A binder at this site has to fit a β-sheet surface that mixes opposite charges with small polar and nonpolar side chains, while satisfying the backbone hydrogen-bonding groups along a strand edge. The target is a bacterial intracellular proteinase inhibitor BsuPI domain-containing protein, and the binder is an 89-residue minibinder. All structures and binding outcomes here are computed predictions, with no affinity measurements behind them.

Target sequence: MTKYPAKRSTSPFVMHNRFIIPLLVAATLAFARGSAPHKSAAKLPELSKEQKKAAVATSFAVDAANGVNFRLDVRNNTNKMLELRFRNGQTHDFYLLDSSGKEVYRWSKGKMFTQTVQNRLVKAKESTVFANRMDSSRMHGRYTAVAVLTSDNHPLEQRVEFALR

Starting binder: DDEDEELPLTRAEVRALLRAMQEAFEDASDPVEREQLRANYDRAFAMLRDPRATVRVTASPPNARGQRSLTMRFTDADGRPLVLAGLVA

Predicted starting complex, target first:
């Protein structure tokens, strides 16, 4: 019940007047929240242009509560069937760099993949998932996790930094 | 990471962002993967309710396609991290 307009008018919300990054994020979130009516139908065309530029949306999760769990969600952000094309059986990879930039883990290392072109179809507004776990019992320090979608037509790479105690 | 900007979001704003990301990705085609996604978000929501947990949100500069990486970094009371990052337009 308590959406708090008073705090928005007089406190950290005034800082959102630096509009380049936070405004873009807030506008995306406000639309996804469904909580703020937009000023007019003009917002819908602007969102369509942004959605057209980003036919896929991704979420990369790194959960280090017990080992390191990698998860890449890839969403078809369009209203049509999305085809992800792959040159071979490898659809994705996850790897980990230590603080010096040295690769200390790669999921695909030692694995065998078919050399046949692969396709994965994703229905409108649905997601496909890639997930793997690594053992981290002897690791400490700062790391960069990298998720790779090895698709020919929708290649992407996401990076996150995290620390292991 | 030199170019990432920290976004000073309240926990209520982070909750709304987290819900929007969950809603965007919860329609996975595989029921097992859908359940695993809920577990990640359930842990993140639990940390938002725990005052001993911390959360930081950063946004990258736009890439050549105009997309930004939005990263939410959670740390529970025991220091264990959960990082959720999404590309936004």
């Amino acid at each position: 019940m308590t959406k708090y307009p008073a705090k928005r008018s007089t406190s950290p919300f005034v800082m959102h007047n630096r509009f380049i990054i936070p405004l873009l994020v807030a506008a995306t979130l406000a639309f996804a929240r469904g909580s703020a009516p937009h000023k007019s139908a003009a917002k819908l065309p602007e969102l369509s242009k942004e959605q057209k530029k980003a036919a896929v949306a991704t979420s990369f999760a790194v959960d280090a509560a017990n080992g390191v769990n990698f998860r890449l969600d890839v969403r078809n952000n369009t209203n049509k069937m999305l085809e992800l094309r792959f040159r071979n059986g490898q659809t994705h990879d996850f790897y980990l760099l230590d603080s010096s930039g040295k690769e200390v883990y790669r999921w695909s290392k030692g694995k065998m993949f078919t050399q046949t072109v692969q396709n994965r179809l994703v229905k409108a507004k649905e997601s496909t998932v890639f997930a793997n776990r690594m053992d981290s019992s002897r690791m400490h320090g700062r790391y960069t996790a990298v998720a790779v979608l090895t698709s020919d037509n929708h290649p992407l790479e996401q990076r996150v930094e995290f620390a292991l105690r | 990471d030199d170019e990432d900007e920290e976004l000073p979001l309240t926990r209520a704003e982070v909750r709304a962002l987290l819900r929007a990301m969950q809603e965007a990705f919860e329609d996975a085609s595989d029921p097992v993967e859908r359940e695993q996604l809920r577990a990640n978000y359930d842990r993140a929501f639990a940390m938002l309710r725990d005052p001993r947990a911390t959360v930081r949100v950063t946004a990258s500069p736009p890439n050549a396609r105009g997309q930004r990486s939005l990263t939410m970094r959670f740390t529970d009371a025991d220091g264990r991290p959960l990082v959720l990052a999404g590309l936004v337009a």

In the starting model, the binder's fourth strand pairs with the target between T58 and A64, while its first two helices lie near target R71, D73 and R75. Each mutant is compared with the baseline, the best design up to that point, initially the starting binder.

## A20->E and A24->D

The A20->E, A24->D mutant is dropped, as it is predicted to bind worse. Both mutations add acids to the first helix, and the pose shifts. Binder D24 keeps the backbone hydrogen bond to target R75 but loses the alanine's packing against it, a possible cost. Position 20 only grazes the target before and after.

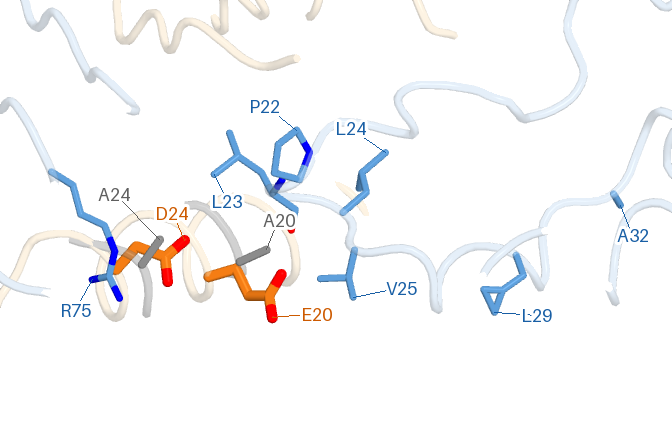
A20->E and A24->D near target P22, L23, L24 and R75, with old side chains gray, new ones orange and target residues blue. Throughout, dashed lines are the polar contacts of just the one model drawn; some don't hold up in repeat predictions, and the text doesn't count them.

## A28->K and Y41->M

With A28->K and Y41->M in place, predicted binding falls sharply. Binder loop residue A28 lightly touches target S127 and V129, and Y41, on the second helix, skims target S59. The mutant cannot be placed reliably, and these faint contacts do not explain why.

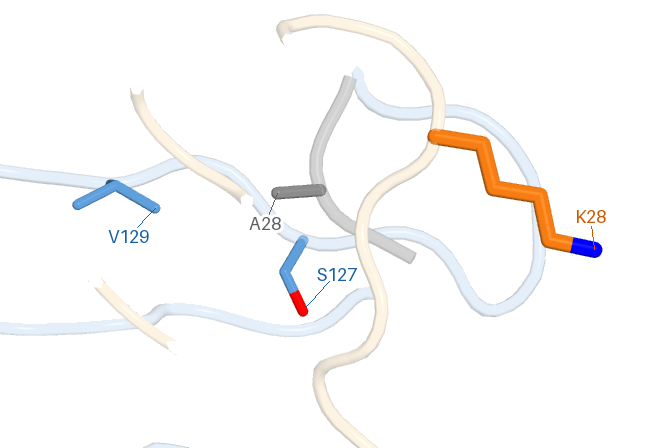
A28->K beside target S127 and V129, with the mutant overlaid on the baseline pose.

## A12->D and M21->E

The A12->D, M21->E mutant is a weaker predicted binder than the baseline. In the first helix, position 12 remains without steady contact and position 21 still just reaches target S59. The pose moves, and binder E33 loses its salt bridge to target R71. Charging two nonpolar positions may disturb how the helix sits.

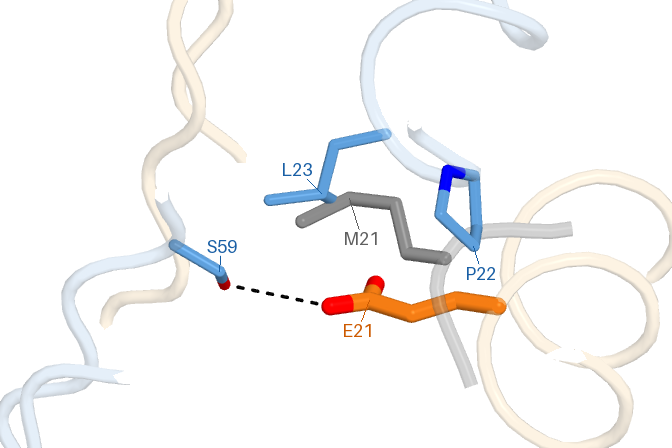
M21->E with target P22, L23 and S59, the old binder overlaid on the new pose.

## E23->D and L82->V

Against the baseline, E23->D with L82->V likely loses on binding by a wide margin. Binder E23, in the first helix, hardly meets target A32, while L82, in the pairing strand, packs against target D63. No dependable pose emerges. Valine may be too short to keep that packing, though aspartate also favors helices less than glutamate does.

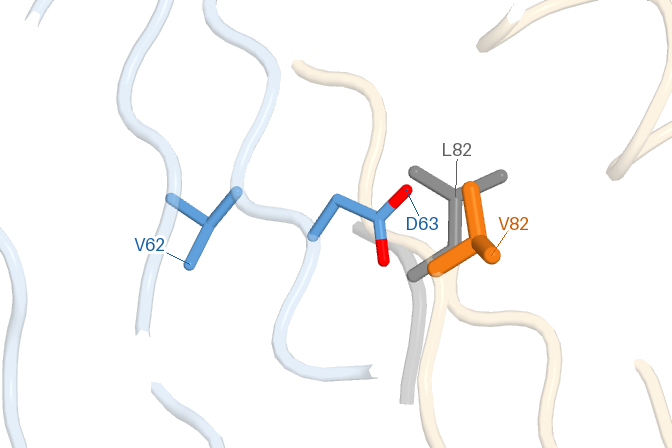
L82->V by target V62 and D63, with the mutant overlaid on the baseline pose.

## L37->M and R80->A

The L37->M, R80->A mutant is dropped, with far worse predicted binding. In the baseline, second-helix L37 rests on target R71, and R80, in the pairing strand, rests on target A65. Methionine is more flexible and alanine much shorter, so either contact could suffer, but the mutant's placement is too uncertain to tell.

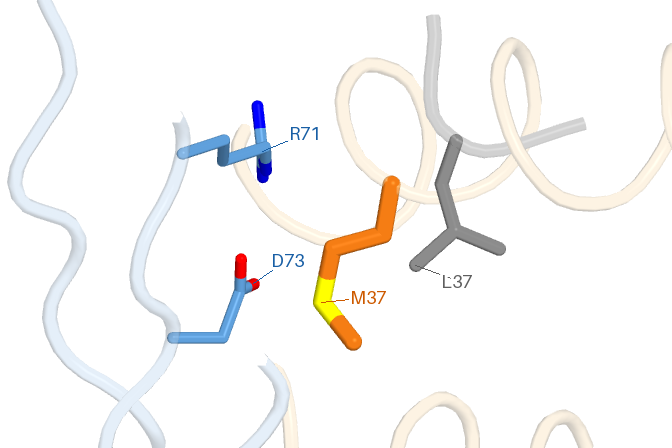
L37->M next to target R71 and D73.

## N40->D and L70->S

With N40->D and L70->S, computed binding falls steeply, and no convincing pose remains. Second-helix N40 lies at the fringe of target A61, D63 and R71, where an acid would meet both charges. Binder L70, in the third strand, has no steady target contact, so serine there might act through the binder's own packing.

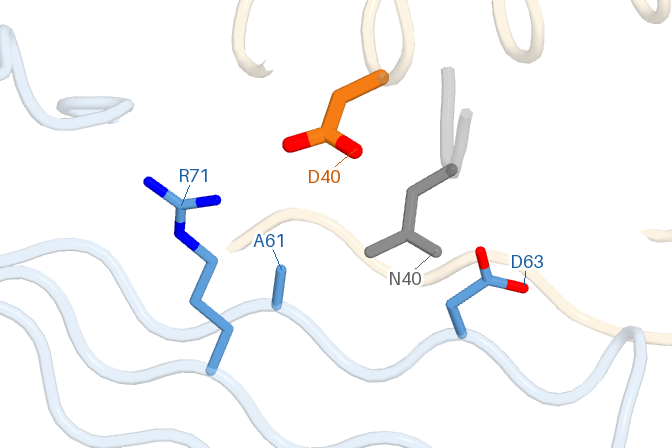
N40->D with target A61, D63 and R71.

## D1->H and N40->E

Combining D1->H and N40->E makes a weaker predicted binder. Histidine at the binder's N-terminus gives up both the packing and the like-charge contact with target E161. Binder E40 forms a salt bridge with target R71 but comes close to the negative target D63, and E33 loses its own bridge to R71 as the pose shifts. The new charge pair thus appears to be a trade.

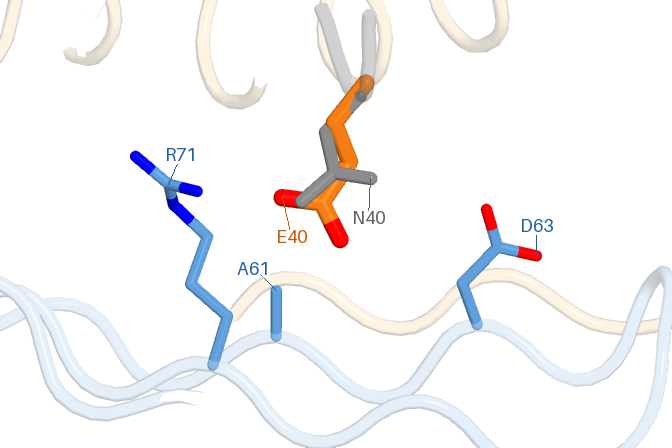
N40->E among target A61, D63 and R71.

## E33->I and G86->A

Against the baseline, E33->I with G86->A likely loses heavily on binding. Second-helix E33 makes a salt bridge and a backbone hydrogen bond with target R71 and packs on target V129. Isoleucine cannot supply the charge. Binder G86, in the pairing strand, only brushes target T58, S59 and Q158. With no reliable pose, the two effects cannot be separated.

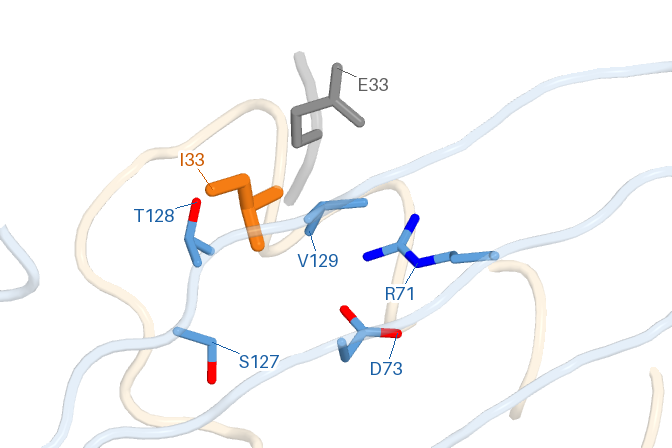
E33->I near target R71, D73 and V129.

## A16->G and F25->Y

The A16->G, F25->Y mutant is dropped: it is expected to bind far worse and has no trustworthy pose. Binder F25, in the first helix, packs across target A57, T58, S59, D73 and R75, where an added hydroxyl may be hard to accommodate. Binder A16 has no steady target contact, but glycine could loosen that same helix.

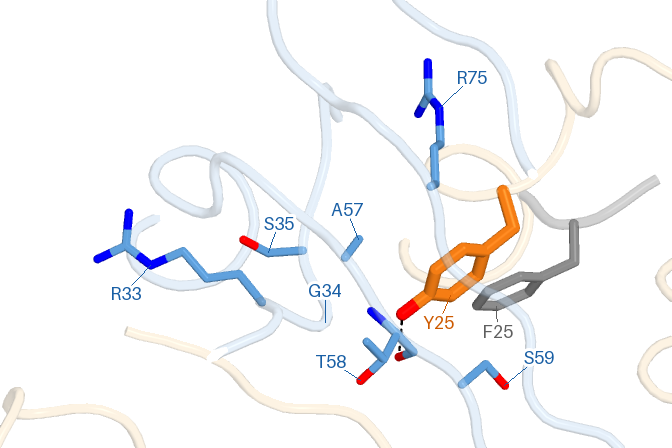
F25->Y against target A57, T58, S59 and R75.

## A16->R and R80->Q

With A16->R and R80->Q, predicted binding falls a long way, and the binder's placement is uncertain. The first mutation adds a charge away from any steady contact, while the second shortens and neutralizes the side chain resting on target A65. Both mutants lacking binder R80 fare badly, which suggests a role for arginine, although each carries another mutation.

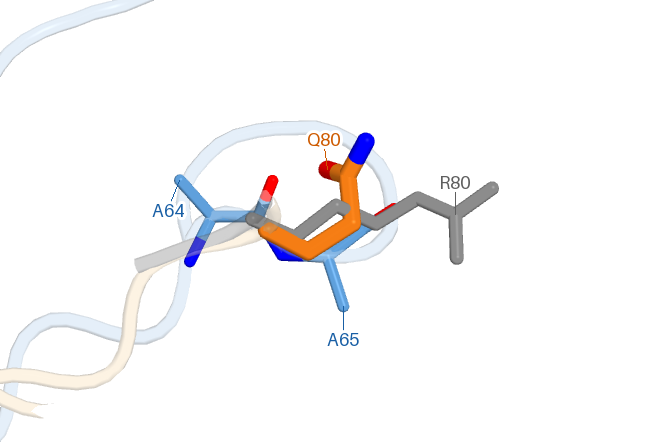
R80->Q beside target A64 and A65, with the mutant overlaid on the baseline pose.

## Q36->W and A85->I

The Q36->W, A85->I mutant is a much weaker predicted binder, without a credible pose. Second-helix Q36 only skirts target R71, whereas the backbone of binder A85 hydrogen-bonds to target F60 and Q158. Both replacements add bulk, and isoleucine might crowd the strand pairing.

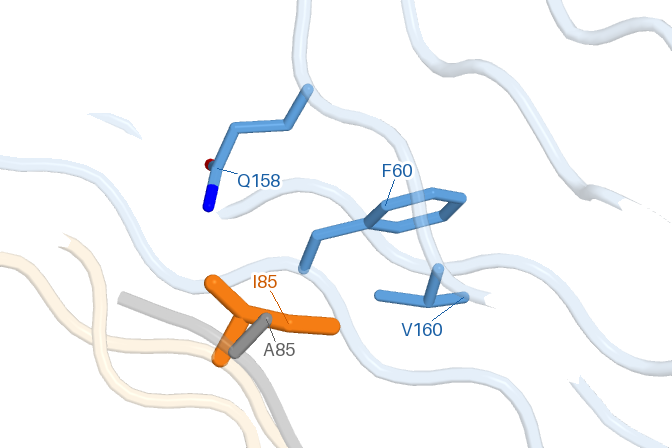
A85->I with target F60, Q158 and V160, the mutant overlaid on the baseline pose.

## L9->N and L37->F

Against the baseline, L9->N with L37->F likely loses on binding. Binder loop position 9 has no steady contact either way, while F37 extends leucine's packing on target R71 to D73. In the shifted pose, binder V57 and L70 reach target L44 and L47, and binder R80 hydrogen-bonds to the backbone of target A65. However, the E33 salt bridge disappears, as does the backbone bond from binder L87 to target T58. Fraying the strand pair may outweigh the added contacts.

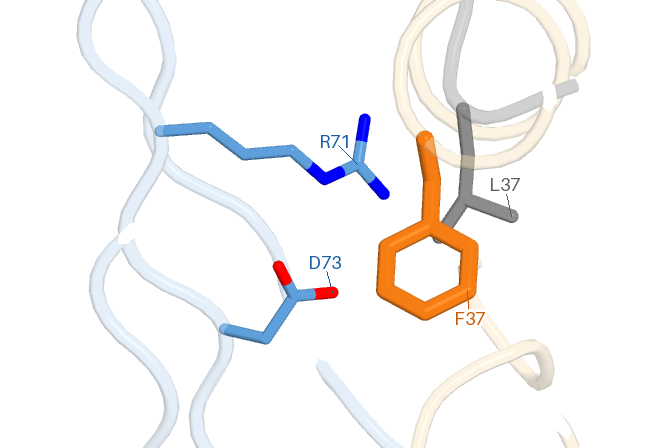
L37->F over target R71 and D73.

## A20->E and G86->W

The A20->E, G86->W mutant is a keeper, with far better predicted binding, and becomes the baseline. Where glycine offered no side chain, binder W86 packs on target S59 and hydrogen-bonds to it. Binder E20 loses alanine's faint contacts with target L29 and A32. Tryptophan is the likelier contributor, its broad ring suiting the space over a small serine, but it is never tested alone. The pose shifts and the E33 salt bridge is lost, so that bridge appears dispensable.

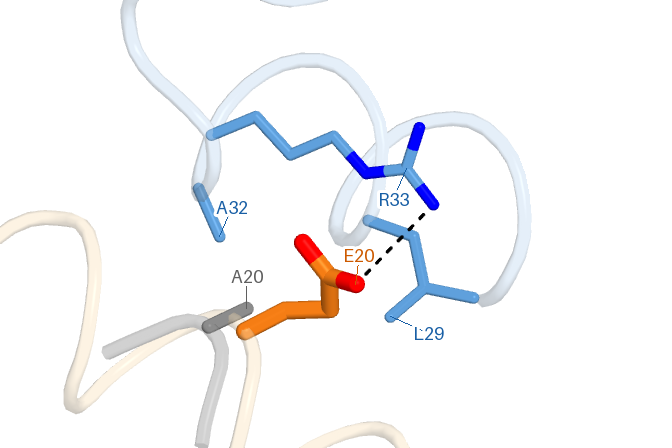
A20->E near target L29, A32 and R33.

## A16->E and A28->K

With A16->E and A28->K added, predicted binding rises, and both join the baseline. Binder E16, like alanine, makes no steady contact. Where A28 only grazed target S127, K28 hydrogen-bonds to it and forms a salt bridge with target D73, despite the nearby positive R71. The pose adjusts, and binder S29 gains a hydrogen bond to target E126. These contacts plausibly explain the gain, so lysine's earlier poor showing may reflect Y41->M or the different baseline.

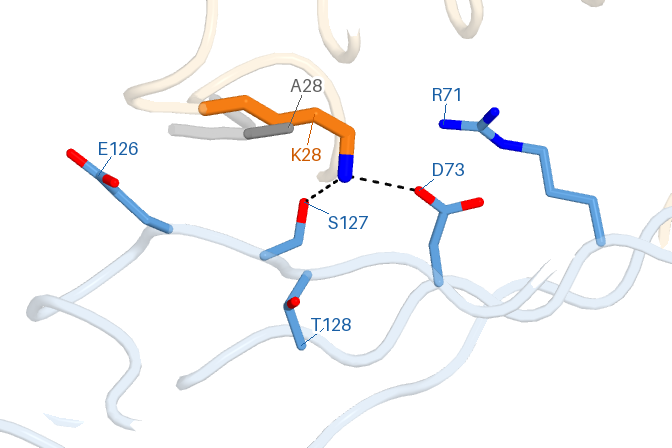
A28->K with target R71, D73, E126 and S127.

## F25->E and K28->D

The F25->E, K28->D mutant is a far weaker predicted binder than the baseline. Binder E25 hydrogen-bonds to target S59 but loses the ring's broad packing and the backbone bond to target S127. Binder D28 gives up lysine's bonds to target D73 and S127 and scarcely reaches E126. The hydrogen bonds from binder S29 and W86 also vanish as the pose moves. Acids seem poor substitutes for a packing ring and a partner for target D73.

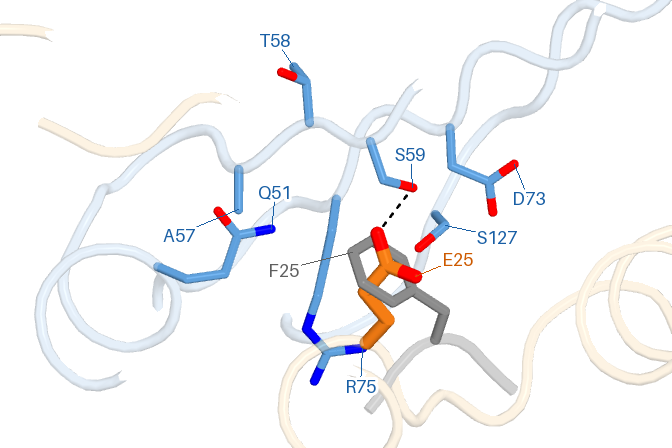
F25->E by target A57, T58, S59, D73 and R75.

## L7->F and N40->V

Against the baseline, L7->F with N40->V likely wins on binding, and both are kept. Position 7, in the binder's first strand, has no steady target contact before or after, and V40 touches target A61 and R71 as lightly as asparagine did. The pose shifts, but these contacts do not account for the improvement.

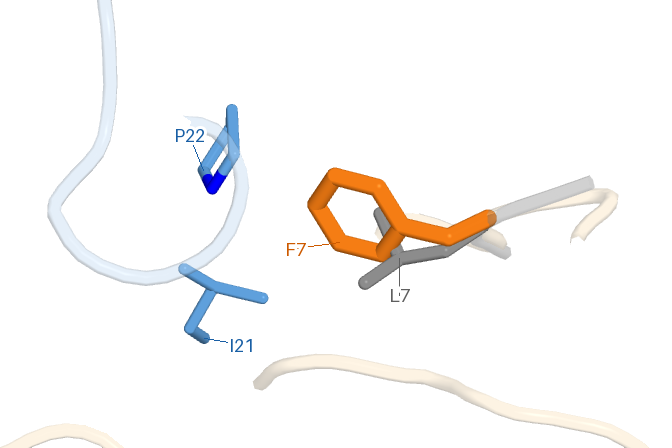
L7->F with target I21 and P22, the old binder overlaid on the new pose.

## What the predictions favor

The best design carries L7->F, A16->E, A20->E, A28->K, N40->V and G86->W. Its interface is modelled with confidence, and its predicted binding is far better than the starting binder's.

Final binder: DDEDEEFPLTRAEVRELLREMQEAFEDKSDPVEREQLRAVYDRAFAMLRDPRATVRVTASPPNARGQRSLTMRFTDADGRPLVLAWLVA

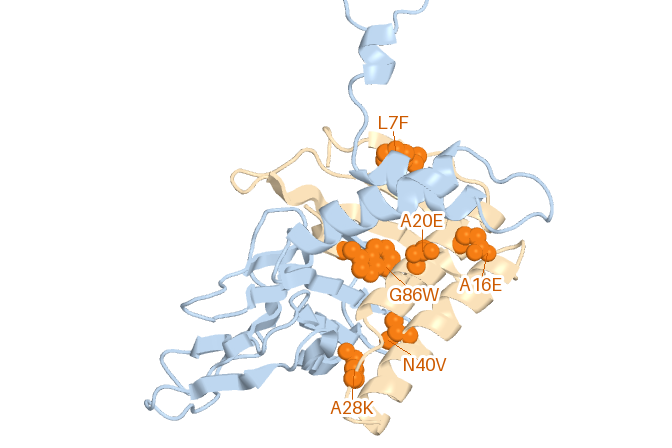
The whole final complex, with the target pale blue, the binder pale orange and side chains that differ from the start as orange spheres.

The predictions favor an intact strand pair, with binder P81, V83, A85 and L87 bonded to the backbone of target A64, V62, F60 and T58. Around target S59 they favor aromatic packing from binder F25 and W86, the latter also offering a hydrogen bond. Charges are best matched to partners, as with binder K28 and target D73, D27 and target R75, and R43 and target D63. Binder L37, R80 and L82 supply packing that seems worth keeping.

They disfavor acids at binder positions 25 and 28, an acid at 40 between target D63 and R71, and added bulk at 85. Every mutation is tested in a pair, so these preferences for single positions remain inferences.